Interviewer: The target is a DUF2805 domain-containing protein from unclassified Pelagibacteraceae, possibly just one domain: MLDVYNLMKYLTPYELDHLKHLAHNDHIPYEEINNHYKIDESDLKNLMRFLLNDQDYLNWKKIYKKNKSNMKSR

The starting antibody Fv, numbered sequentially along its heavy (H:) and light (L:) chains, is: VH: EVQLVESGGGLVKPGGSLRLSCAASGFTFSDYEMNWVRQAPGKGLEWVGRIENKPRGYPTDYAAPVKGRFTISRDDSKNTLYLQMNSLKSEDTAVYYCTTLVFDESSGVWFGYWGQGTLVTVSS VL: QSVLTQPPSVSGAPGQRVTISCTGSSSINISDKDVYWYQQLPGTAPKLIIYGNSNRPSGVPDRFSASKSGPSASLAITGLQAEDEADYYCQSYKFSSGLSLVFGTGTKVTVL

A model of the two together, with the target as the first chain:
Amino acid sequence: MLDVYNLMKYLTPYELDHLKHLAHNDHIPYEEINNHYKIDESDLKNLMRFLLNDQDYLNWKKIYKKNKSNMKSR
Amino acid sequence: EVQLVESGGGLVKPGGSLRLSCAASGFTFSDYEMNWVRQAPGKGLEWVGRIENKPRGYPTDYAAPVKGRFTISRDDSKNTLYLQMNSLKSEDTAVYYCTTLVFDESSGVWFGYWGQGTLVTVSS
Amino acid sequence: QSVLTQPPSVSGAPGQRVTISCTGSSSINISDKDVYWYQQLPGTAPKLIIYGNSNRPSGVPDRFSASKSGPSASLAITGLQAEDEADYYCQSYKFSSGLSLVFGTGTKVTVL
Repeated sequence: MLDVYNLMKYLTPYELDHLKHLAHNDHIPYEEINNHYKIDESDLKNLMRFLLNDQDYLNWKKIYKKNKSNMKSR
Repeated sequence: EVQLVESGGGLVKPGGSLRLSCAASGFTFSDYEMNWVRQAPGKGLEWVGRIENKPRGYPTDYAAPVKGRFTISRDDSKNTLYLQMNSLKSEDTAVYYCTTLVFDESSGVWFGYWGQGTLVTVSS
Repeated sequence: QSVLTQPPSVSGAPGQRVTISCTGSSSINISDKDVYWYQQLPGTAPKLIIYGNSNRPSGVPDRFSASKSGPSASLAITGLQAEDEADYYCQSYKFSSGLSLVFGTGTKVTVL
């Protein structure tokens, strides 16, 4: 919980909104998010759980898990 | 209570320079990005630029009309935001505001804060 | 050349509902971006009244509400009061080589 609130201050409200937009995109790899925002995978998951409603979080998790298992060269 | 107070406005001739300050209090200044927004007399709000927080290393972004002429900086030890304005033009005449969005952890909501503004007049 | 388009003015009698539109352009599409709304009373600094498309900060009356549908956002003022006479601005953002904020053209609300 403290880590999420620190993440909420670390990023701007606009970057937080941009991340929510990216969460609905099937093809954005974690490496691109890390290069842009410098947040690790654990922080990204915690932040998405906080920012997204339950259904959107579950959808994001499925897409994220699928993209991670398919990603070899990225 | 959160306060933002701009200062340093005044009359300056075209081609001149001026430095604005924004004194901040009532929140952890180093945690938040800061923005400058201006408003020409009788006109709308125009974004000038921004500077990121300390953890992000203070990157800046500028609106096209001011890029290369204006520089945003901050001194977190003094809780102060700065706008250095060089090569001033008549179209830079405006009230200049500093503004930020602050996240309140206890309520989980954002609050917006603006200073009162400081007038810069660029005239021969 | 990014600007959000608003009507220059709207008016209503006390107690009525007025709405203010905010639309993007070819250079800024707000369908997937949060919209913020500001009230500027005469001679004062702007005040945030809506963030994140529809959220009110503490202290903003619930007669102010906002929504977004596709490329258009809307601020509604119900139970219009004399003190609501002000200029209203929408604001969003744009990512390109960096982050920039984009304000609307502004709407003057007149209470008849």

Designer: All structures and binding effects here are computed rather than measured.

Interviewer: Does L:Y36V cost us anything in binding?

Designer: Yes, predicted binding drops. In CDR-L1, L:Tyr36 rests against target Tyr14, and valine is probably too short to reach it. H:Trp110 gains contact with target Leu16, but we keep the starting design as the baseline.

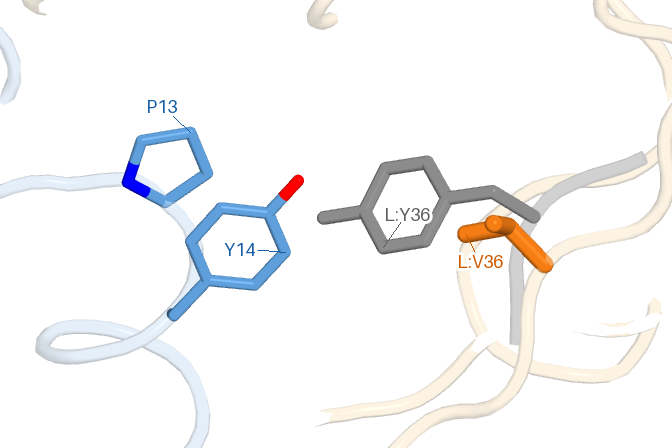
L:Y36V near target Pro13 and Tyr14, with the old side chain gray, the new one orange and target residues blue. The close-ups each come from a single predicted structure, whose polar contacts are dashed; the text counts only contacts that most of the models share.

Interviewer: Is binding enhanced by H:R56M with L:Y93H?

Designer: No, it's predicted to fall sharply, with no reliable pose. In the baseline, H:Arg56 of CDR-H2 forms a salt bridge with target Glu15 and hydrogen-bonds to the Tyr10 backbone, which methionine's side chain cannot do. L:Tyr93 of CDR-L3 lies against target Tyr14 and hydrogen-bonds to Asp17. Either substitution could be responsible.

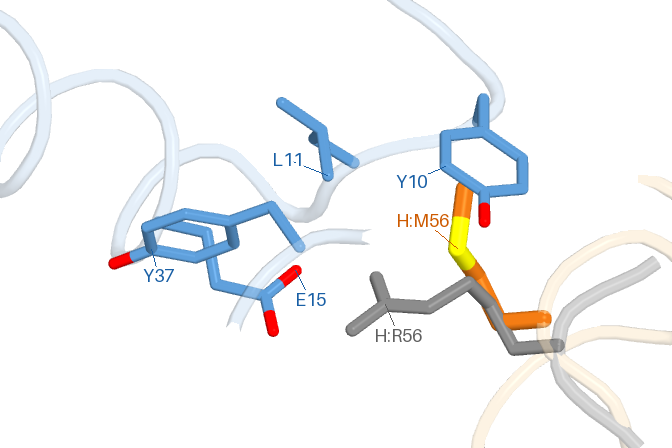
H:R56M overlaid on the baseline pose, near target Tyr10, Leu11, Glu15 and Tyr37.

Interviewer: Is the variant with L:K33P, L:Y36T, L:Y93R and L:F95W worse than the baseline?

Designer: Yes, far worse in the prediction, and its placement is uncertain. L:Lys33 only grazes target Asp17, but the other mutations replace aromatics covering target Tyr14, Glu15, Asp17 and His18. Disturbing so much packing may be the trouble.

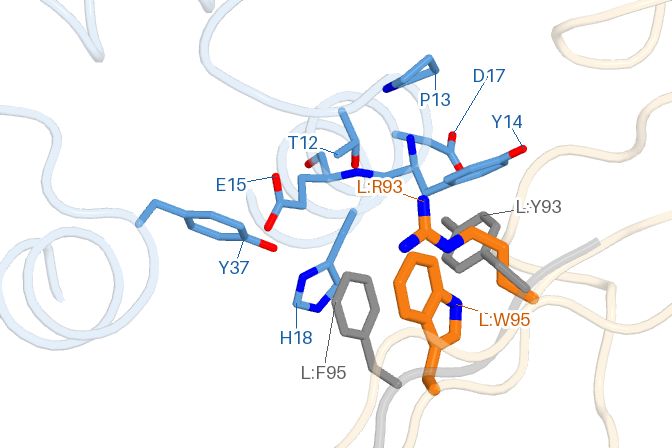
L:F95W and L:Y93R overlaid on the baseline pose, near target Tyr14, Glu15, Asp17 and His18.

Interviewer: Tighter or looser after H:G108T?

Designer: Tighter, as modelled. H:Gly108 in CDR-H3 has no lasting target contact, whereas threonine nestles against target Tyr5 and Phe50. Its small branched side chain seems to fill unused space beside those rings. This becomes the baseline.

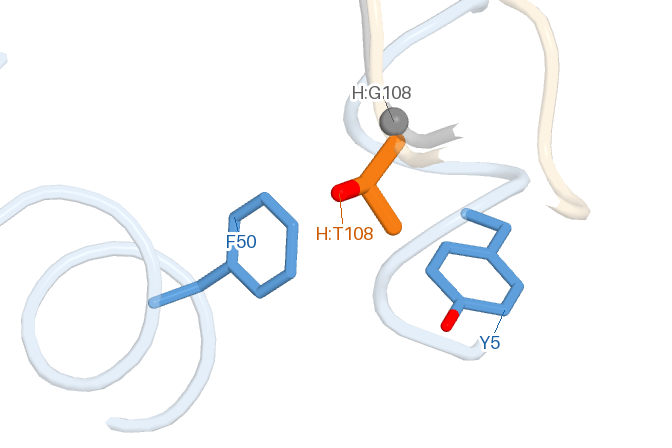
H:G108T beside target Tyr5 and Phe50.

Interviewer: Do H:N53F, H:F103W, L:Y93I and L:F95Y cost us anything?

Designer: Yes, a great deal of predicted binding, and no dependable pose emerges. Phenylalanine and isoleucine cannot make the side-chain hydrogen bonds that H:Asn53 and L:Tyr93 offer the target's Lys9 backbone and Asp17. The larger rings might also crowd target Tyr5, Met8 or His18. We can't separate these effects.

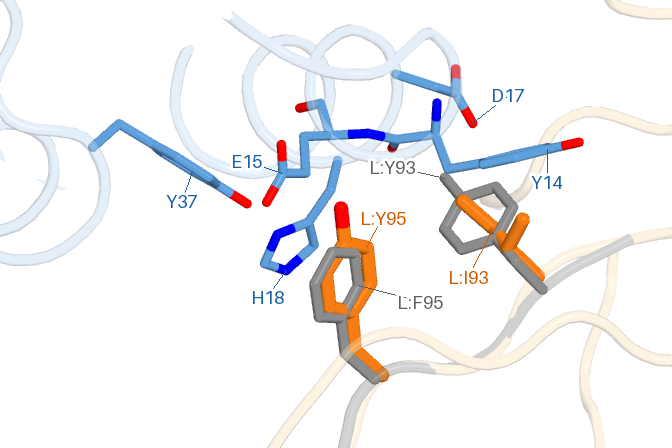
L:F95Y and L:Y93I overlaid on the baseline pose, near target Tyr14, Glu15, Asp17 and His18.

Interviewer: Is binding enhanced by H:Y32S, H:E52F, H:T108A and L:D34Y?

Designer: No, it's expected to be greatly diminished, again without a trustworthy pose. The side chains touching target Lys9, Tyr5 and Phe50 shrink, while rings replace acids beside target Glu15 and Asp17. Any relief of charge repulsion may be outweighed by poor fit.

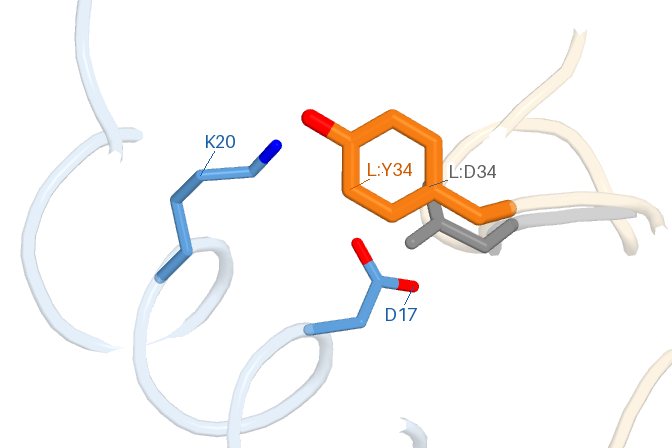
L:D34Y overlaid on the baseline pose, near target Asp17 and Lys20.

Interviewer: Is L:F95S worse than the baseline?

Designer: Yes, it's predicted to be worse. L:Phe95 in CDR-L3 covers target Glu15 and His18, while serine only brushes His18. L:Gln91 also loses its packing against target Tyr14, so in this setting the ring may support its neighbours.

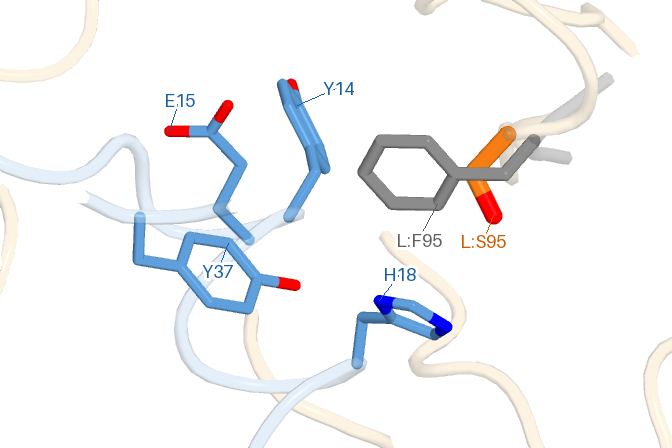
L:F95S near target Tyr14, Glu15, His18 and Tyr37.

Interviewer: Tighter or looser after H:E52Q?

Designer: Neither, really, in the prediction. H:Glu52 in CDR-H2 sits close to the equally negative target Glu15. Glutamine hydrogen-bonds to it instead, and H:Arg50 adds a salt bridge there. The contacts don't explain why nothing is gained, and the baseline stays.

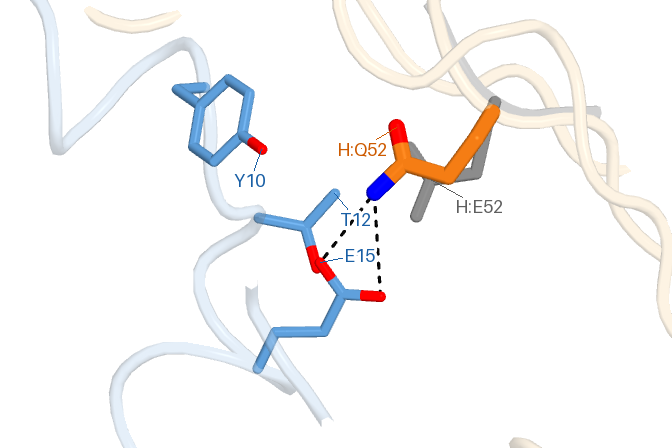
H:E52Q near target Tyr10, Thr12 and Glu15.

Interviewer: Does H:E52K cost us anything?

Designer: No cost; predicted binding holds. Lysine turns the repulsion into a salt bridge with target Glu15, while L:Phe95 moves from that residue to target His36. With negative, neutral and positive side chains comparable, charge here seems to matter little. We keep the baseline.

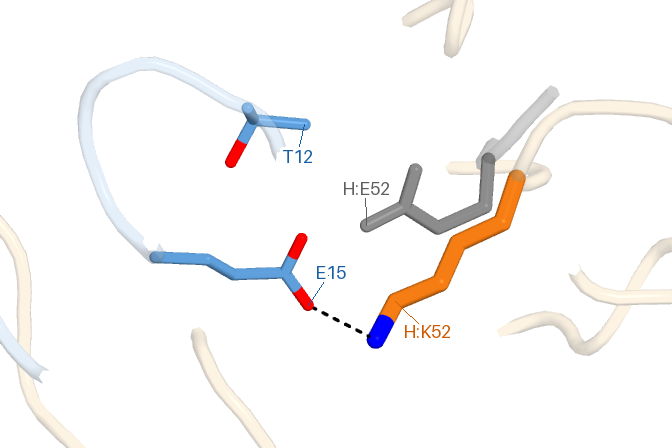
H:E52K near target Thr12 and Glu15.

Interviewer: Is binding enhanced by H:Y32T with H:N53R?

Designer: No, modelled binding is much diminished. Arginine keeps asparagine's bond to the target Lys9 backbone and adds one to Tyr10, but threonine in CDR-H1 gives up tyrosine's contact with Lys9. The salt bridge from H:Asp31 to Lys9 also goes, as does CDR-H3 packing on target Met8 and Phe50. The local gain may come at the expense of the wider fit.

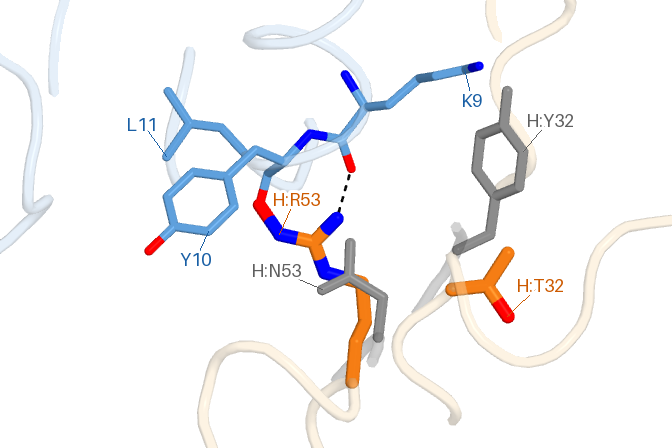
H:N53R and H:Y32T near target Lys9, Tyr10 and Leu11.

Interviewer: Is L:D32G worse than the baseline?

Designer: Yes, by the prediction. L:Asp32 in CDR-L1 leans against target His21 and hydrogen-bonds to it. Glycine does neither and only skims target Asp17, suggesting that a side chain reaching His21 is useful.

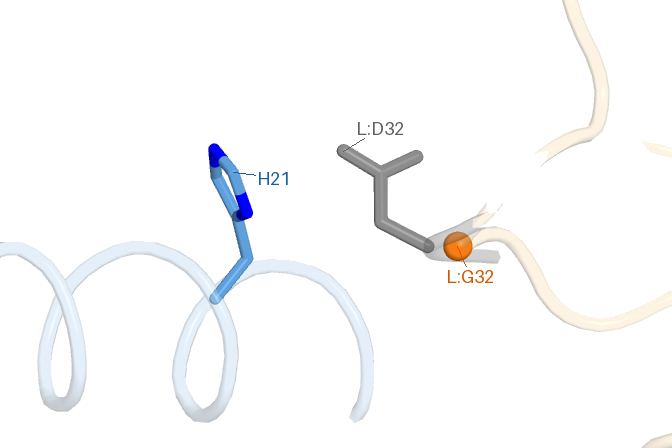
L:D32G beside target His21.

Interviewer: Tighter or looser after H:R56S?

Designer: Looser, as computed. Serine loses arginine's salt bridge to target Glu15 and its bond to the Tyr10 backbone, and hardly reaches Tyr10 at all. Contacts with target Phe50 and Glu15 fade elsewhere too. Arginine's length and charge probably both help.

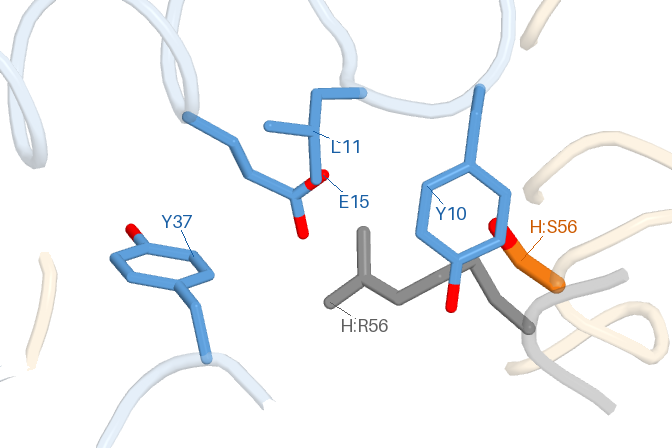
H:R56S near target Tyr10, Leu11, Glu15 and Tyr37.

Interviewer: Do H:E33A and L:L99I cost us anything?

Designer: No, they gain predicted binding and become the baseline. Alanine in CDR-H1 largely gives up glutamate's contact with target Thr12, while in CDR-L3 leucine's contact with target Tyr14 gives way to isoleucine's with His18. L:Tyr93 also reaches His18, and L:Phe95 trades target Glu15 for His36. Better packing around His18, or one less acid facing an acidic helix, could explain it.

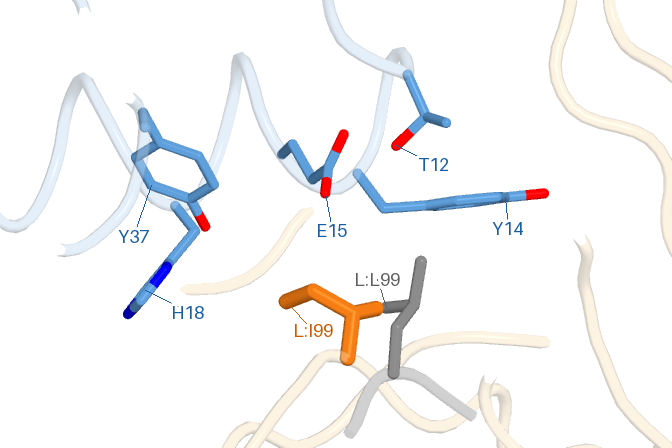
L:L99I near target Thr12, Tyr14, Glu15, His18 and Tyr37.

Interviewer: Is binding enhanced by L:D34T with L:Y36F?

Designer: No, it's predicted to be far weaker. Threonine keeps the backbone bond to target Asp17 and replaces repulsion with another hydrogen bond. Phenylalanine keeps target Tyr14 and adds Pro13. However, H:Asn53 loses its bonds to the target's Lys9 and Tyr10 backbone, and H:Leu101 leaves Pro13. The local contacts don't explain the loss; the heavy chain may be sitting less well.

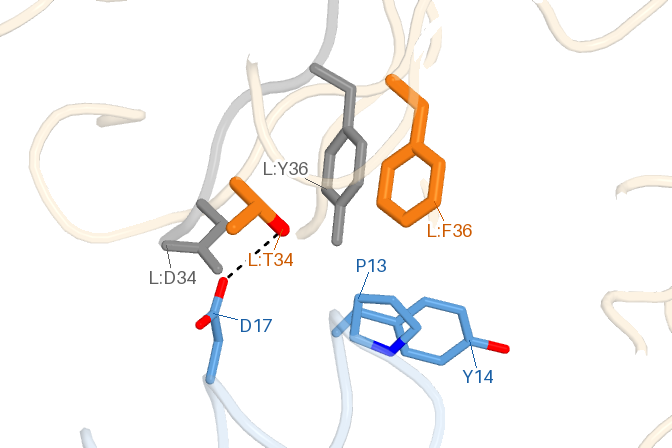
L:D34T and L:Y36F near target Pro13, Tyr14 and Asp17.

Interviewer: Is the variant with H:Y32P, H:E52Q, L:D32N and L:F95S worse than the baseline?

Designer: No, it's predicted to be better, so all four carry forward. Proline drops tyrosine's contact with target Lys9, but H:Asp31 and H:Glu105 now press against that lysine. Glutamine hydrogen-bonds to target Glu15. Asparagine stays against target His21 without aspartate's hydrogen bond, and serine retains His18 but not His36. In an earlier baseline H:E52Q alone is neutral and L:F95S unfavorable, so context may matter, and no single mutation gets the credit.

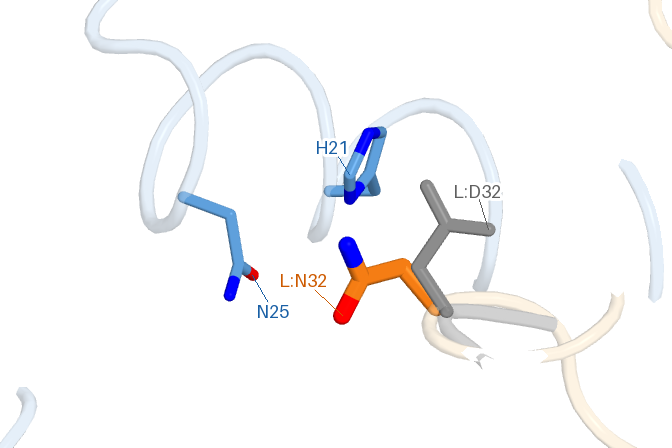
L:D32N near target His21 and Asn25.

Interviewer: Tighter or looser after H:A33V, H:N53G, H:F103N and L:Y36W?

Designer: Much looser, the prediction says. Valine improves contact with target Thr12 and tryptophan adds Pro13, but glycine loses the bond to the Lys9 backbone. H:Phe103 in CDR-H3 spans target Tyr5, Met8 and Phe50, whereas asparagine keeps only Met8. Losing that hydrophobic cover plausibly contributes, as may the broken salt bridge between H:Asp31 and target Lys9.

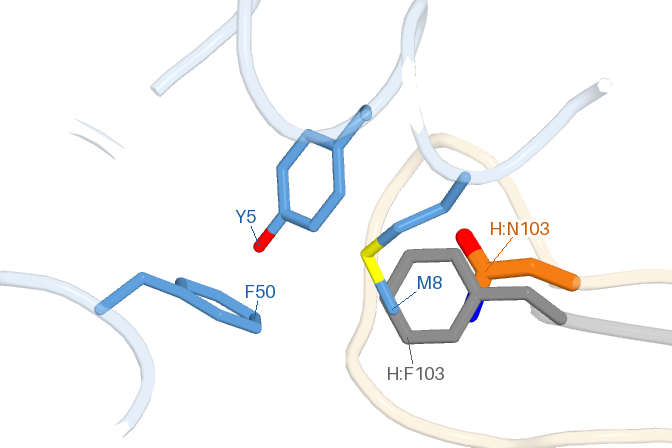
H:F103N near target Tyr5, Met8 and Phe50.

Interviewer: Do H:A33T, H:R56Q, L:N32D and L:Y93T cost us anything?

Designer: Yes, the expected loss is large. H:Thr33 gains a hydrogen bond to target Glu15, and L:Asp32 bonds to target His21 and Asn25. But H:Gln56 abandons target Tyr10 and Glu15 for Tyr37 and Lys38, and L:Thr93 scarcely reaches target Tyr14 and Asp17. H:Asp31 and H:Asn53 also lose their bonds to target Lys9. The new bonds apparently can't replace those anchors.

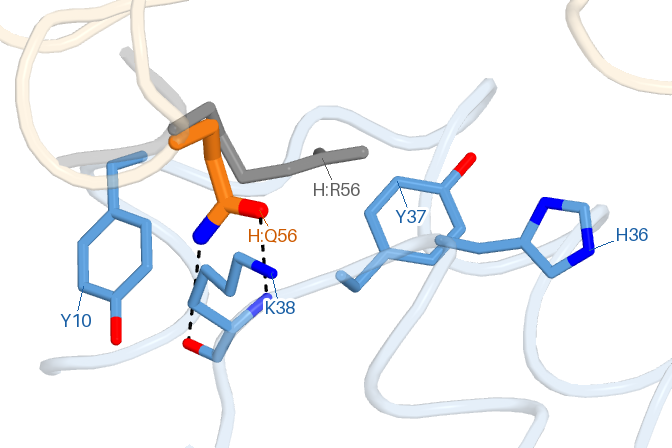
H:R56Q near target Tyr10, His36, Tyr37 and Lys38, with the old binder overlaid on the new pose.

Interviewer: Which design comes out best overall?

Designer: The one carrying H:Y32P, H:E33A, H:E52Q, H:G108T, L:D32N, L:F95S and L:L99I. It's predicted to bind far better than the start, with a confidently modelled interface: VH: EVQLVESGGGLVKPGGSLRLSCAASGFTFSDPAMNWVRQAPGKGLEWVGRIQNKPRGYPTDYAAPVKGRFTISRDDSKNTLYLQMNSLKSEDTAVYYCTTLVFDESSTVWFGYWGQGTLVTVSS VL: QSVLTQPPSVSGAPGQRVTISCTGSSSINISNKDVYWYQQLPGTAPKLIIYGNSNRPSGVPDRFSASKSGPSASLAITGLQAEDEADYYCQSYKSSSGISLVFGTGTKVTVL

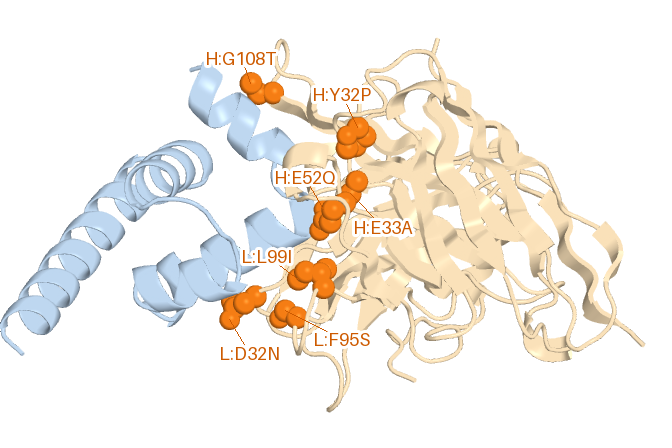
The final complex, with the target pale blue, the binder pale orange and side chains that differ from the start as orange spheres.

Interviewer: What does this target want from a binder?

Designer: The predictions favor hydrophobic cover from CDR-H3, with H:Phe103 and the small H:Thr108 against target Tyr5 and Phe50, and H:Trp110 against Met8 and Pro13. Around target Tyr14, they favor the rings of L:Tyr36 and L:Tyr93, the latter also bonding to Asp17. Target His18 suits packing from L:Tyr93 and L:Ile99, and His21 a side chain such as L:Asn32.

The favored polar anchors are H:Arg56, linking target Tyr10 and Glu15, and H:Asp31, H:Glu105 and H:Asn53 around target Lys9.

They argue against shortening H:Arg56 or L:Tyr36, or stripping L:Asn32 to glycine. Every variant replacing H:Asn53 or L:Tyr93 also fares badly, though always alongside other mutations. Finally, an extra hydrogen bond or salt bridge doesn't guarantee better predicted binding, especially when existing anchors slip.